# Shaping a minibinder against shikimate kinase

The target is a bacterial shikimate kinase.

Target sequence: MAEKRNIFLVGPMGAGKSTIGRHLAQMLHLEFHDSDQEIEQRTGADIAWVFDVEGEEGFRRREAQVIADLSEKQGIVLATGGGSVQSKDIRNHLSARGIVVYLETTIDKQVARTQRDKRRPLLQVDDPREVLESLAEIRNPLYEEIADVVVKTDDQSAKVVANQIIEKLGF

Starting binder: MKTLSEAAREFRKRYGKRNSGRIFYWFEEEYEFFKSFGVSNEEIAALLYIISYDALKEEYGLSDEQIDKLIKAFMEYVRENE

Here is the predicted structure of the unmutated complex.
């Protein structure tokens, strides 16, 4: 039997990290934590207000401290903010202290889903796929660098994705 | 000039969405990233729509009309602060 470990969910905002993480924690009988929620609980303010008052640098400092504190725990599921992987310290803590699961949403699915409604102004913009692919080449390597497992979330319920994570991790 | 949290609060008051601050911060991060590529504001609005639609529908329960208004509200905030 493998020792109980922390499970860290990484990926862009909108990948379902919190919802999937809550299901995963419930299924594994682990505590669930969300780093953005922890920042809001410690400050008593929402993240937009923290950004307005302390700037991006202040927010990143709080984010790094919260993740350092939470990752020291044992037997948790932690949903991280999408931009947290930009910090080398955070990447080091996550990769050293638990199993990193990268929740991936493919650009092809995002674009295909939204192109079906041609009444929307965005459907008249040139080549959104190429721009999104170029940006992903910068961000995705950071997630991939520390990921132990990659799970695609495209059009799957949070419960289905949580089960896939459990299966891939050998629970 | 309107702050990020003021813009988010105005949207929340109009449509009752509790997590608007997180959505607006998400959009601010993505906007800065897209802008660093020299992408126009019109294209940025389209890109925000593409990346956020599924989450806004499924996790936040927004209607298509509310999603359009959310992105418009964020882009108005951006233009007012240029």
């Amino acid at each position: 039997m493998a020792e109980k470990r922390n499970i860290f969910l990484v990926g862009p905002m909108g990948a379902g990290k919190s919802t999937i993480g809550r299901h995963l924690a419930q299924m594994l009988h682990l505590e669930f934590h969300d780093s953005d929620q922890e920042i809001e609980q410690r400050t008593g303010a929402d993240i937009a207000w923290v950004f307005d008052v302390e700037g991006e640098e202040g927010f990143r400092r709080r984010e790094a401290q919260v993740i350092a504190d939470l990752s020291e725990k044992q037997g948790i599921v932690l949903a991280t903010g999408g931009g947290s992987v930009q910090s080398k310290d955070i990447r080091n803590h996550l990769s050293a202290r638990g199993i990193v699961v990268y929740l991936e949403t493919t650009i092809d699915k995002q674009v295909a889903r939204t192109q079906r409604d041609k009444r929307r102004p965005l459907l008249q913009v040139d080549d959104p796929r190429e721009v999104l692919e170029s940006l992903a080449e910068i961000r995705n390597p950071l997630y991939e660098e520390i990921a132990d497992v990659v799970v695609k979330t495209d059009d799957q319920s949070a419960k289905v994705v949580a089960n896939q994570i459990i299966e891939k991790l050998g629970f | 000039m309107k702050t990020l949290s003021e813009a988010a609060r105005e949207f929340r008051k109009r449509y009752g969405k509790r997590n608007s601050g997180r959505i607006f911060y998400w959009f601010e991060e993505e906007y800065e990233f897209f802008k660093s590529f020299g992408v126009s504001n019109e294209e940025i609005a389209a890109l925000l729509y593409i990346i956020s639609y599924d989450a806004l529908k499924e996790e936040y329960g927004l209607s298509d009309e509310q999603i359009d208004k959310l992105i418009k509200a964020f882009m108005e905030y951006v233009r007012e602060n240029e």

All structures and outcomes here are computed predictions, judged at the binding interface, and none has been measured.

1. Y25F+W26L+I51V. Binder Y25 rests against the target's I47, F51 and F59, W26 covers its M13 and G14, and I51 grazes its Q110 and L132. Predicted affinity rises, making this the running best. F25 keeps the same nonpolar partners without a hydroxyl, and V51 remains marginal. L26 touches only target M13, which binder F27, E30 and S52 now reach too, so trimming the tryptophan may let the binder settle closer.

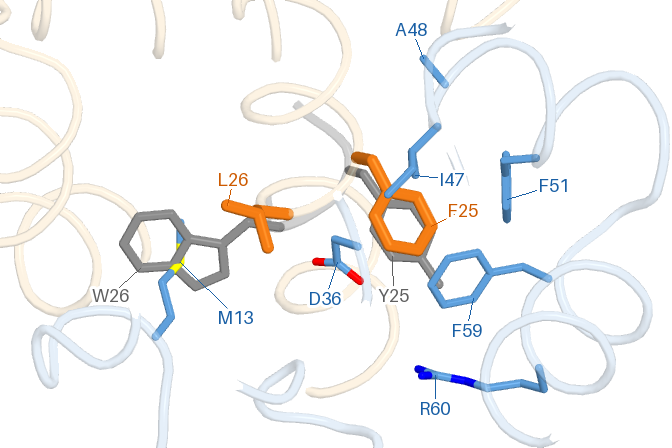
Y25F and W26L near target M13, I47, F51 and F59, with old side chains gray, new ones orange and target residues blue. In every panel, a dashed line is a polar contact in that particular model; the discussion ignores those that don't recur across predictions.

2. L4Y+I50Q. Binder L4 lies against the target's A48 and F51, and I50 against its Q110, T114 and P128. Computed binding drops sharply, and the variant is discarded. The model cannot place it reliably, leaving no contacts to read. Extra bulk at 4 or a polar amide at 50 could each spoil a nonpolar fit.

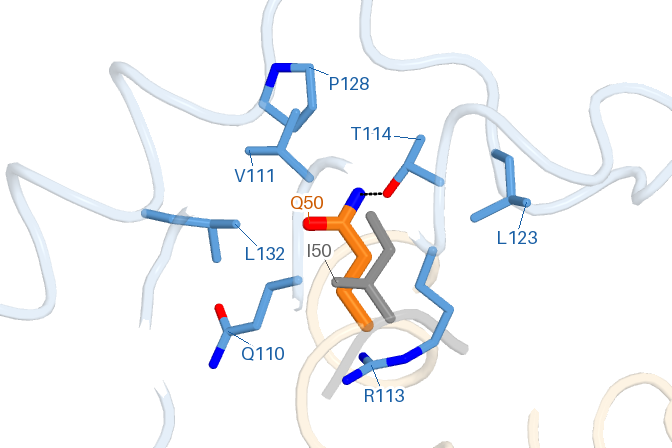
I50Q with target Q110, T114, L123 and P128.

3. E43M+A55E. Binder E43 leans on target V125, while A55 only brushes target G14. The pair is a predicted improvement and becomes the running best. M43 reaches both V125 and P128, a nonpolar patch that plausibly suits methionine better than a charge. E55 hydrogen-bonds to the G14 backbone, which alanine's side chain cannot do. Either replacement could be responsible.

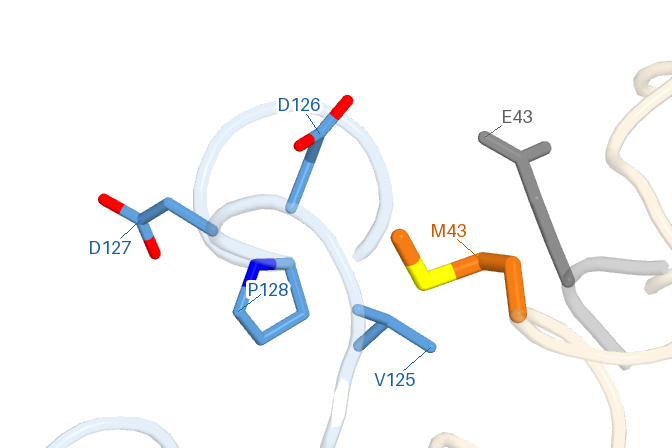
E43M beside target V125, D126, D127 and P128.

4. E30D+V51I. Binder E30 touches target M13 and forms a salt bridge with target R139, while V51 makes only glancing contacts. Modelled affinity falls, so neither replacement stays. D30 holds the bridge but loses M13, and binder F37 slips off target L135 and I138. Since I51 is as marginal as valine, the shortened acid is the likelier cause.

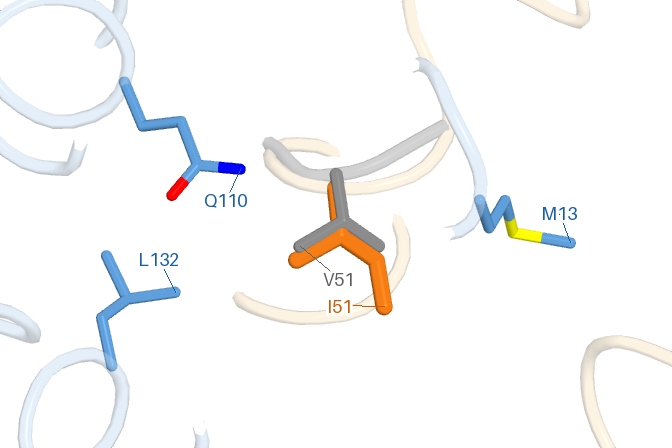
V51I near target M13, Q110 and L132.

5. E29Q+F33Q+D64E. Binder E29 pairs with target R60, F33 covers the target's L135, I138 and R139, and D64 pairs with its R120. Predicted binding strengthens, and all three join the running best. Q29 hydrogen-bonds to both R60 and target E56, suggesting that a neutral amide suits these oppositely charged neighbors. Q33 retains less packing, against L135 alone. E64 keeps its salt bridge but approaches the like charge of target D117.

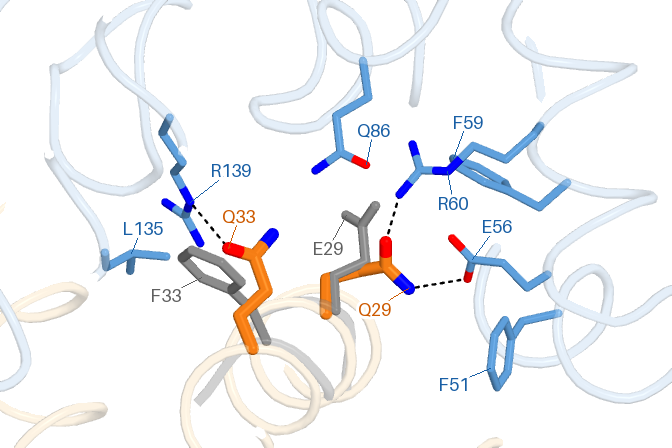
F33Q and E29Q with target E56, R60, L135 and R139.

6. E42F+I50Y. Binder E42 skims the target's L122 and V125, and I50 sits against its Q110 and P128. The prediction is a large regression from the running best, which stands. No trustworthy binding arrangement emerges. Tyrosine may fit poorly where the compact isoleucine sat, though F42 could share the blame.

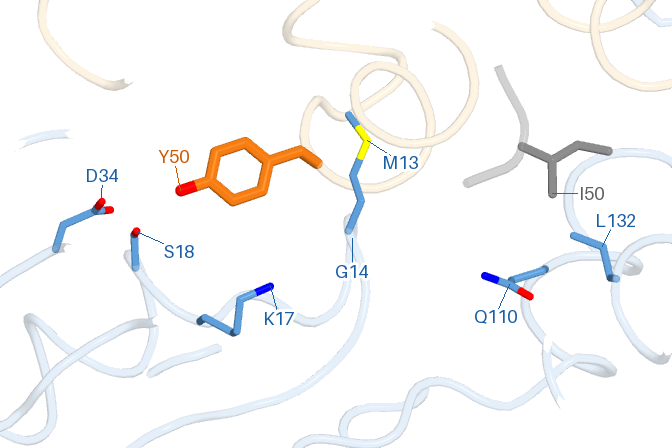
I50Y, laid onto the earlier design's pose, with target M13, G14, Q110 and L132.

7. K17V+E28L. Binder K17 has no lasting contact with the target, and E28 lies against target F51. Expected affinity goes up, and this variant takes over as the running best. V17 makes no steady contact either, while L28 keeps F51. A hydrocarbon side chain is probably a better neighbor for that ring than a carboxylate, although no new contact accounts for the gain.

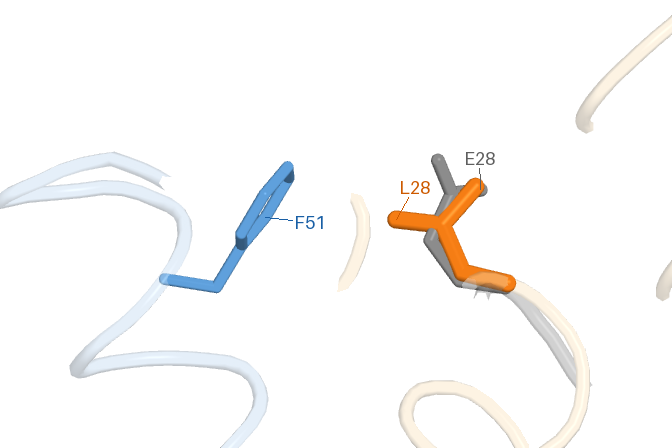
E28L beside target F51.

8. F37M+E42K+D68E. Binder F37 rests on the target's S134, L135 and I138, E42 skims its L122 and V125, and D68 pairs with its R120. Computed binding is essentially unchanged, and the running best stays. M37 and E68 preserve their predecessors' contacts. K42 hydrogen-bonds to the backbone of target Q124, but binder Q33 loses a hydrogen bond to target R139, perhaps an even trade.

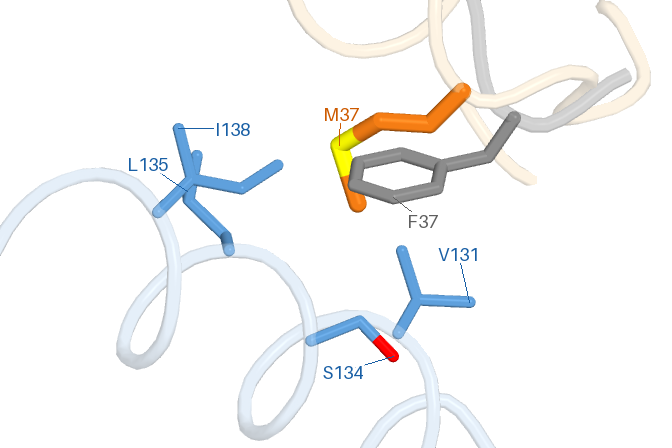
F37M with target V131, S134, L135 and I138.

9. E42Y+I50W. Binder E42 is barely engaged, while I50 nestles against the target's Q110, L123 and P128. The variant is predicted to bind less well and is dropped. Y42 hydrogen-bonds to the backbone of target P121, and W50 trades target Q110 for T114 and V125. Meanwhile binder F34 loses target L132 and binder L47 loses P128, so the large rings may displace useful packing.

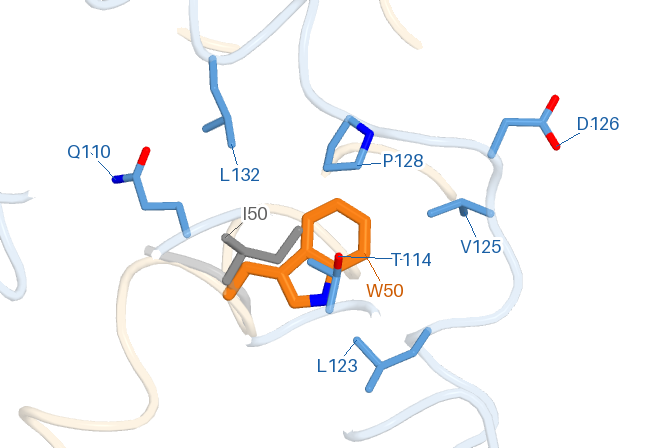
W50, from I50W, among target Q110, T114, L123, V125 and P128.

10. E32M+F37M+K72L. Binder E32 and K72 have no steady partners, and F37 sits on the target's S134, L135 and I138. Modelled affinity stays about where it was, so nothing carries forward. M37 again keeps those contacts, M32 grazes target E56, and L72 reaches target L122. Such additions at the rim may be too minor to matter, or offset by binder F34 leaving target L132.

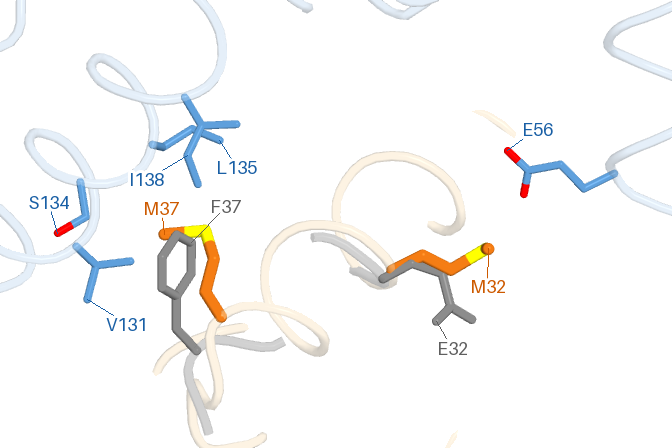
F37M and E32M near target E56, S134, L135 and I138.

11. L47G+E55F. Binder L47 fills a patch formed by the target's P128, V131 and L132, and E55 hydrogen-bonds to its G14 backbone. Predicted binding weakens, and both replacements are set aside. G47 scarcely reaches L132, and F55 exchanges the hydrogen bond for contact with target M13. Both losses could hurt, and glycine also tends to destabilize a helix.

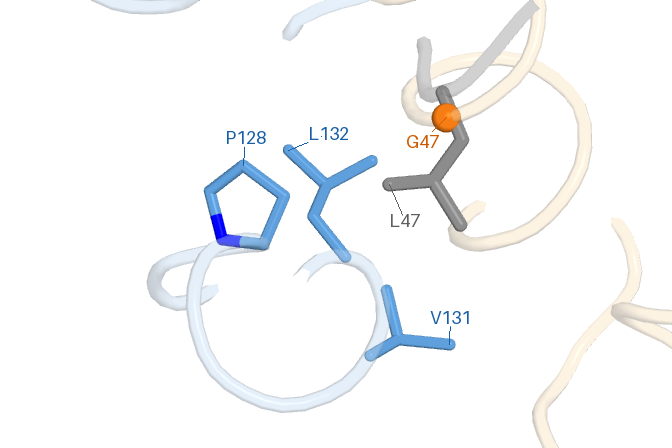
L47G with target P128, V131 and L132.

12. S5M+E59H. Binder S5 touches the target's A48 and W49 and hydrogen-bonds to its D52 through both backbone and side chain. Binder E59 hydrogen-bonds to target T19 and pairs with target R22. The result is a computed step down from the running best, which is retained. M5 adds target D46 but loses the side-chain bond, and H59 keeps T19 without the salt bridge. Those missing polar links probably outweigh the added packing.

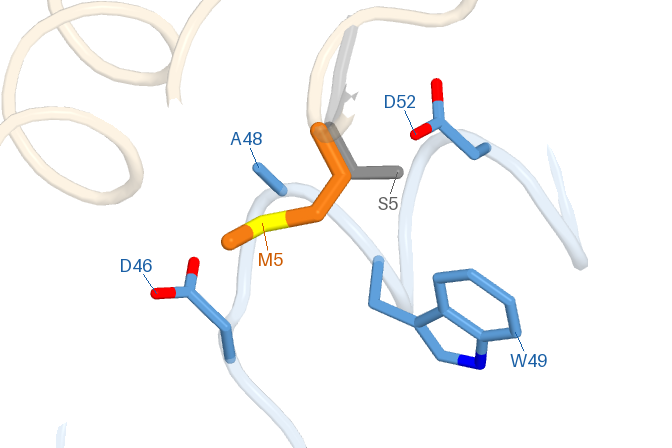
S5M near target D46, A48, W49 and D52.

13. R14E+F37M+E65D. Neither binder R14 nor E65 holds onto the target, while F37 covers its S134, L135 and I138. Expected affinity holds roughly level, leaving the running best in place. E14 and D65 stay uninvolved, and M37 reproduces the ring's contacts. With every F37M variant about neutral, this patch appears to accept a flexible nonpolar chain.

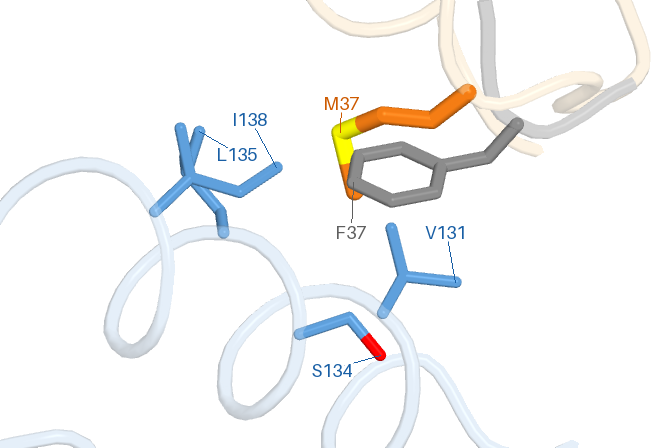
F37M against target V131, S134, L135 and I138.

14. L28N+E58D+D68E. Binder L28 touches target F51, E58 brushes target T19, and D68 pairs with target R120. Modelled binding shows no real change, and the variant is not kept. N28 largely withdraws from F51, D58 loses its faint contact, and E68 maintains the bridge. This hints that any earlier benefit of E28L came more from removing the charge than from leucine's packing.

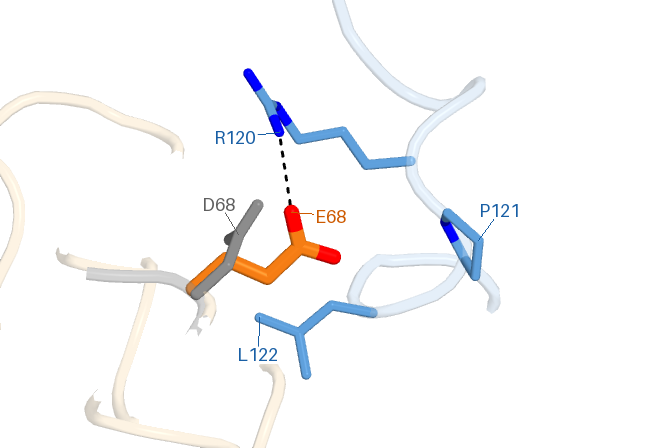
D68E beside target R120, P121 and L122.

15. S5N+E59H. Binder S5 bonds to target D52 through its hydroxyl and backbone, and E59 engages the target's T19 and R22. The prediction falls short of the running best, which remains. Although polar, N5 keeps only the backbone bond, and H59 again lacks the salt bridge. Because both replacements of S5 come with E59H, their own cost is unclear.

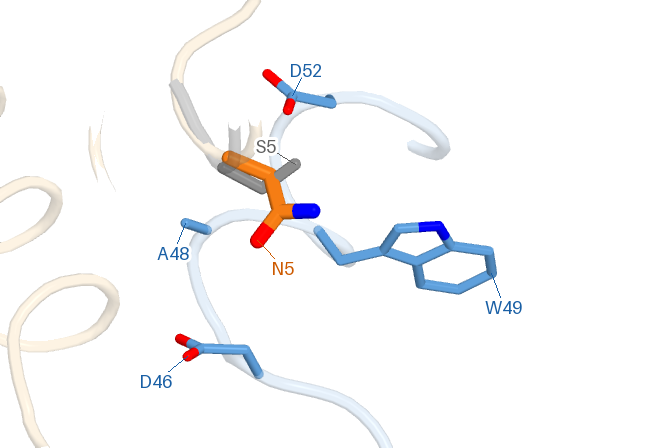
S5N with target D46, A48, W49 and D52.

16. F37Y+D54E+E59M. Binder F37 lies on the target's S134, L135 and I138, D54 pairs with its R113, and E59 engages its T19 and R22. Predicted affinity declines, and the variant is passed over. Y37 hydrogen-bonds to the S134 backbone but leaves I138, and E54 keeps its bridge. M59 gives up both polar links to touch target S18. Every variant lacking E59 fares worse, which points to its salt bridge without isolating it.

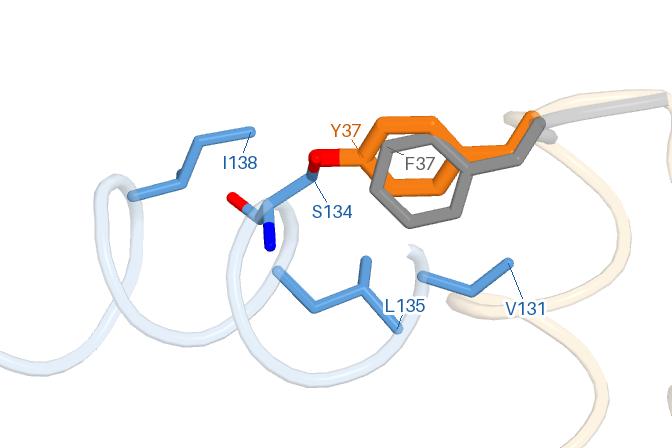
F37Y near target V131, S134, L135 and I138.

The overall best is variant 7, predicted to bind far better than the starting design, with a confidently modelled interface. It carries K17V+Y25F+W26L+E28L+E29Q+F33Q+E43M+I51V+A55E+D64E.

Final binder: MKTLSEAAREFRKRYGVRNSGRIFFLFLQEYEQFKSFGVSNEMIAALLYIVSYDELKEEYGLSEEQIDKLIKAFMEYVRENE

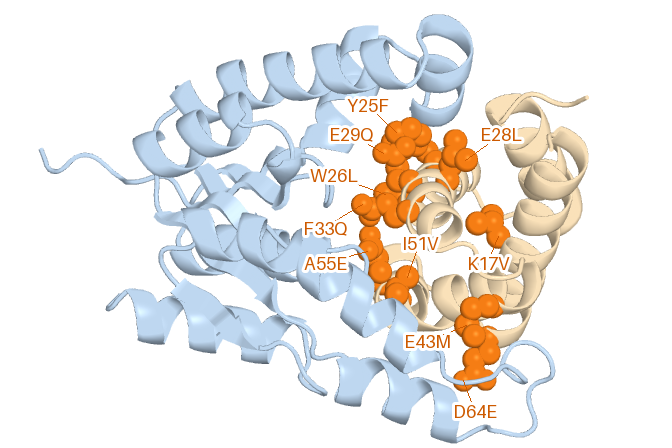
The final complex, with the target pale blue, the binder pale orange and side chains that differ from the start as orange spheres.

So what does this target want? The predictions favor nonpolar side chains over three areas, though replacements always come in groups and individual credit is an inference. Binder L4, F25 and L28 gather around target F51, and binder L26 and F27 meet target M13. Binder F34, F37, M43, L47 and I50 cover the target's surface from L123 to I138. Methionine seems acceptable at 37, but position 50 looks demanding: variants with glutamine, tyrosine or tryptophan there are all predicted to bind worse.

Around that packing, the models favor well-matched polar partners. Binder acids at 30, 54 and 59 meet target R139, R113 and R22 respectively, and those at 64 and 68 share target R120. Binder S5 bonds to target D52, binder E55 to the target's G14 backbone, and a neutral Q29 spans target E56 and R60.

The predictions argue against stripping the side chain from 47, shortening E30, removing the acid at 59, or trading hydrogen bonds at 5 and 55 for bulk. Extra contacts at the rim bring no evident computed gain.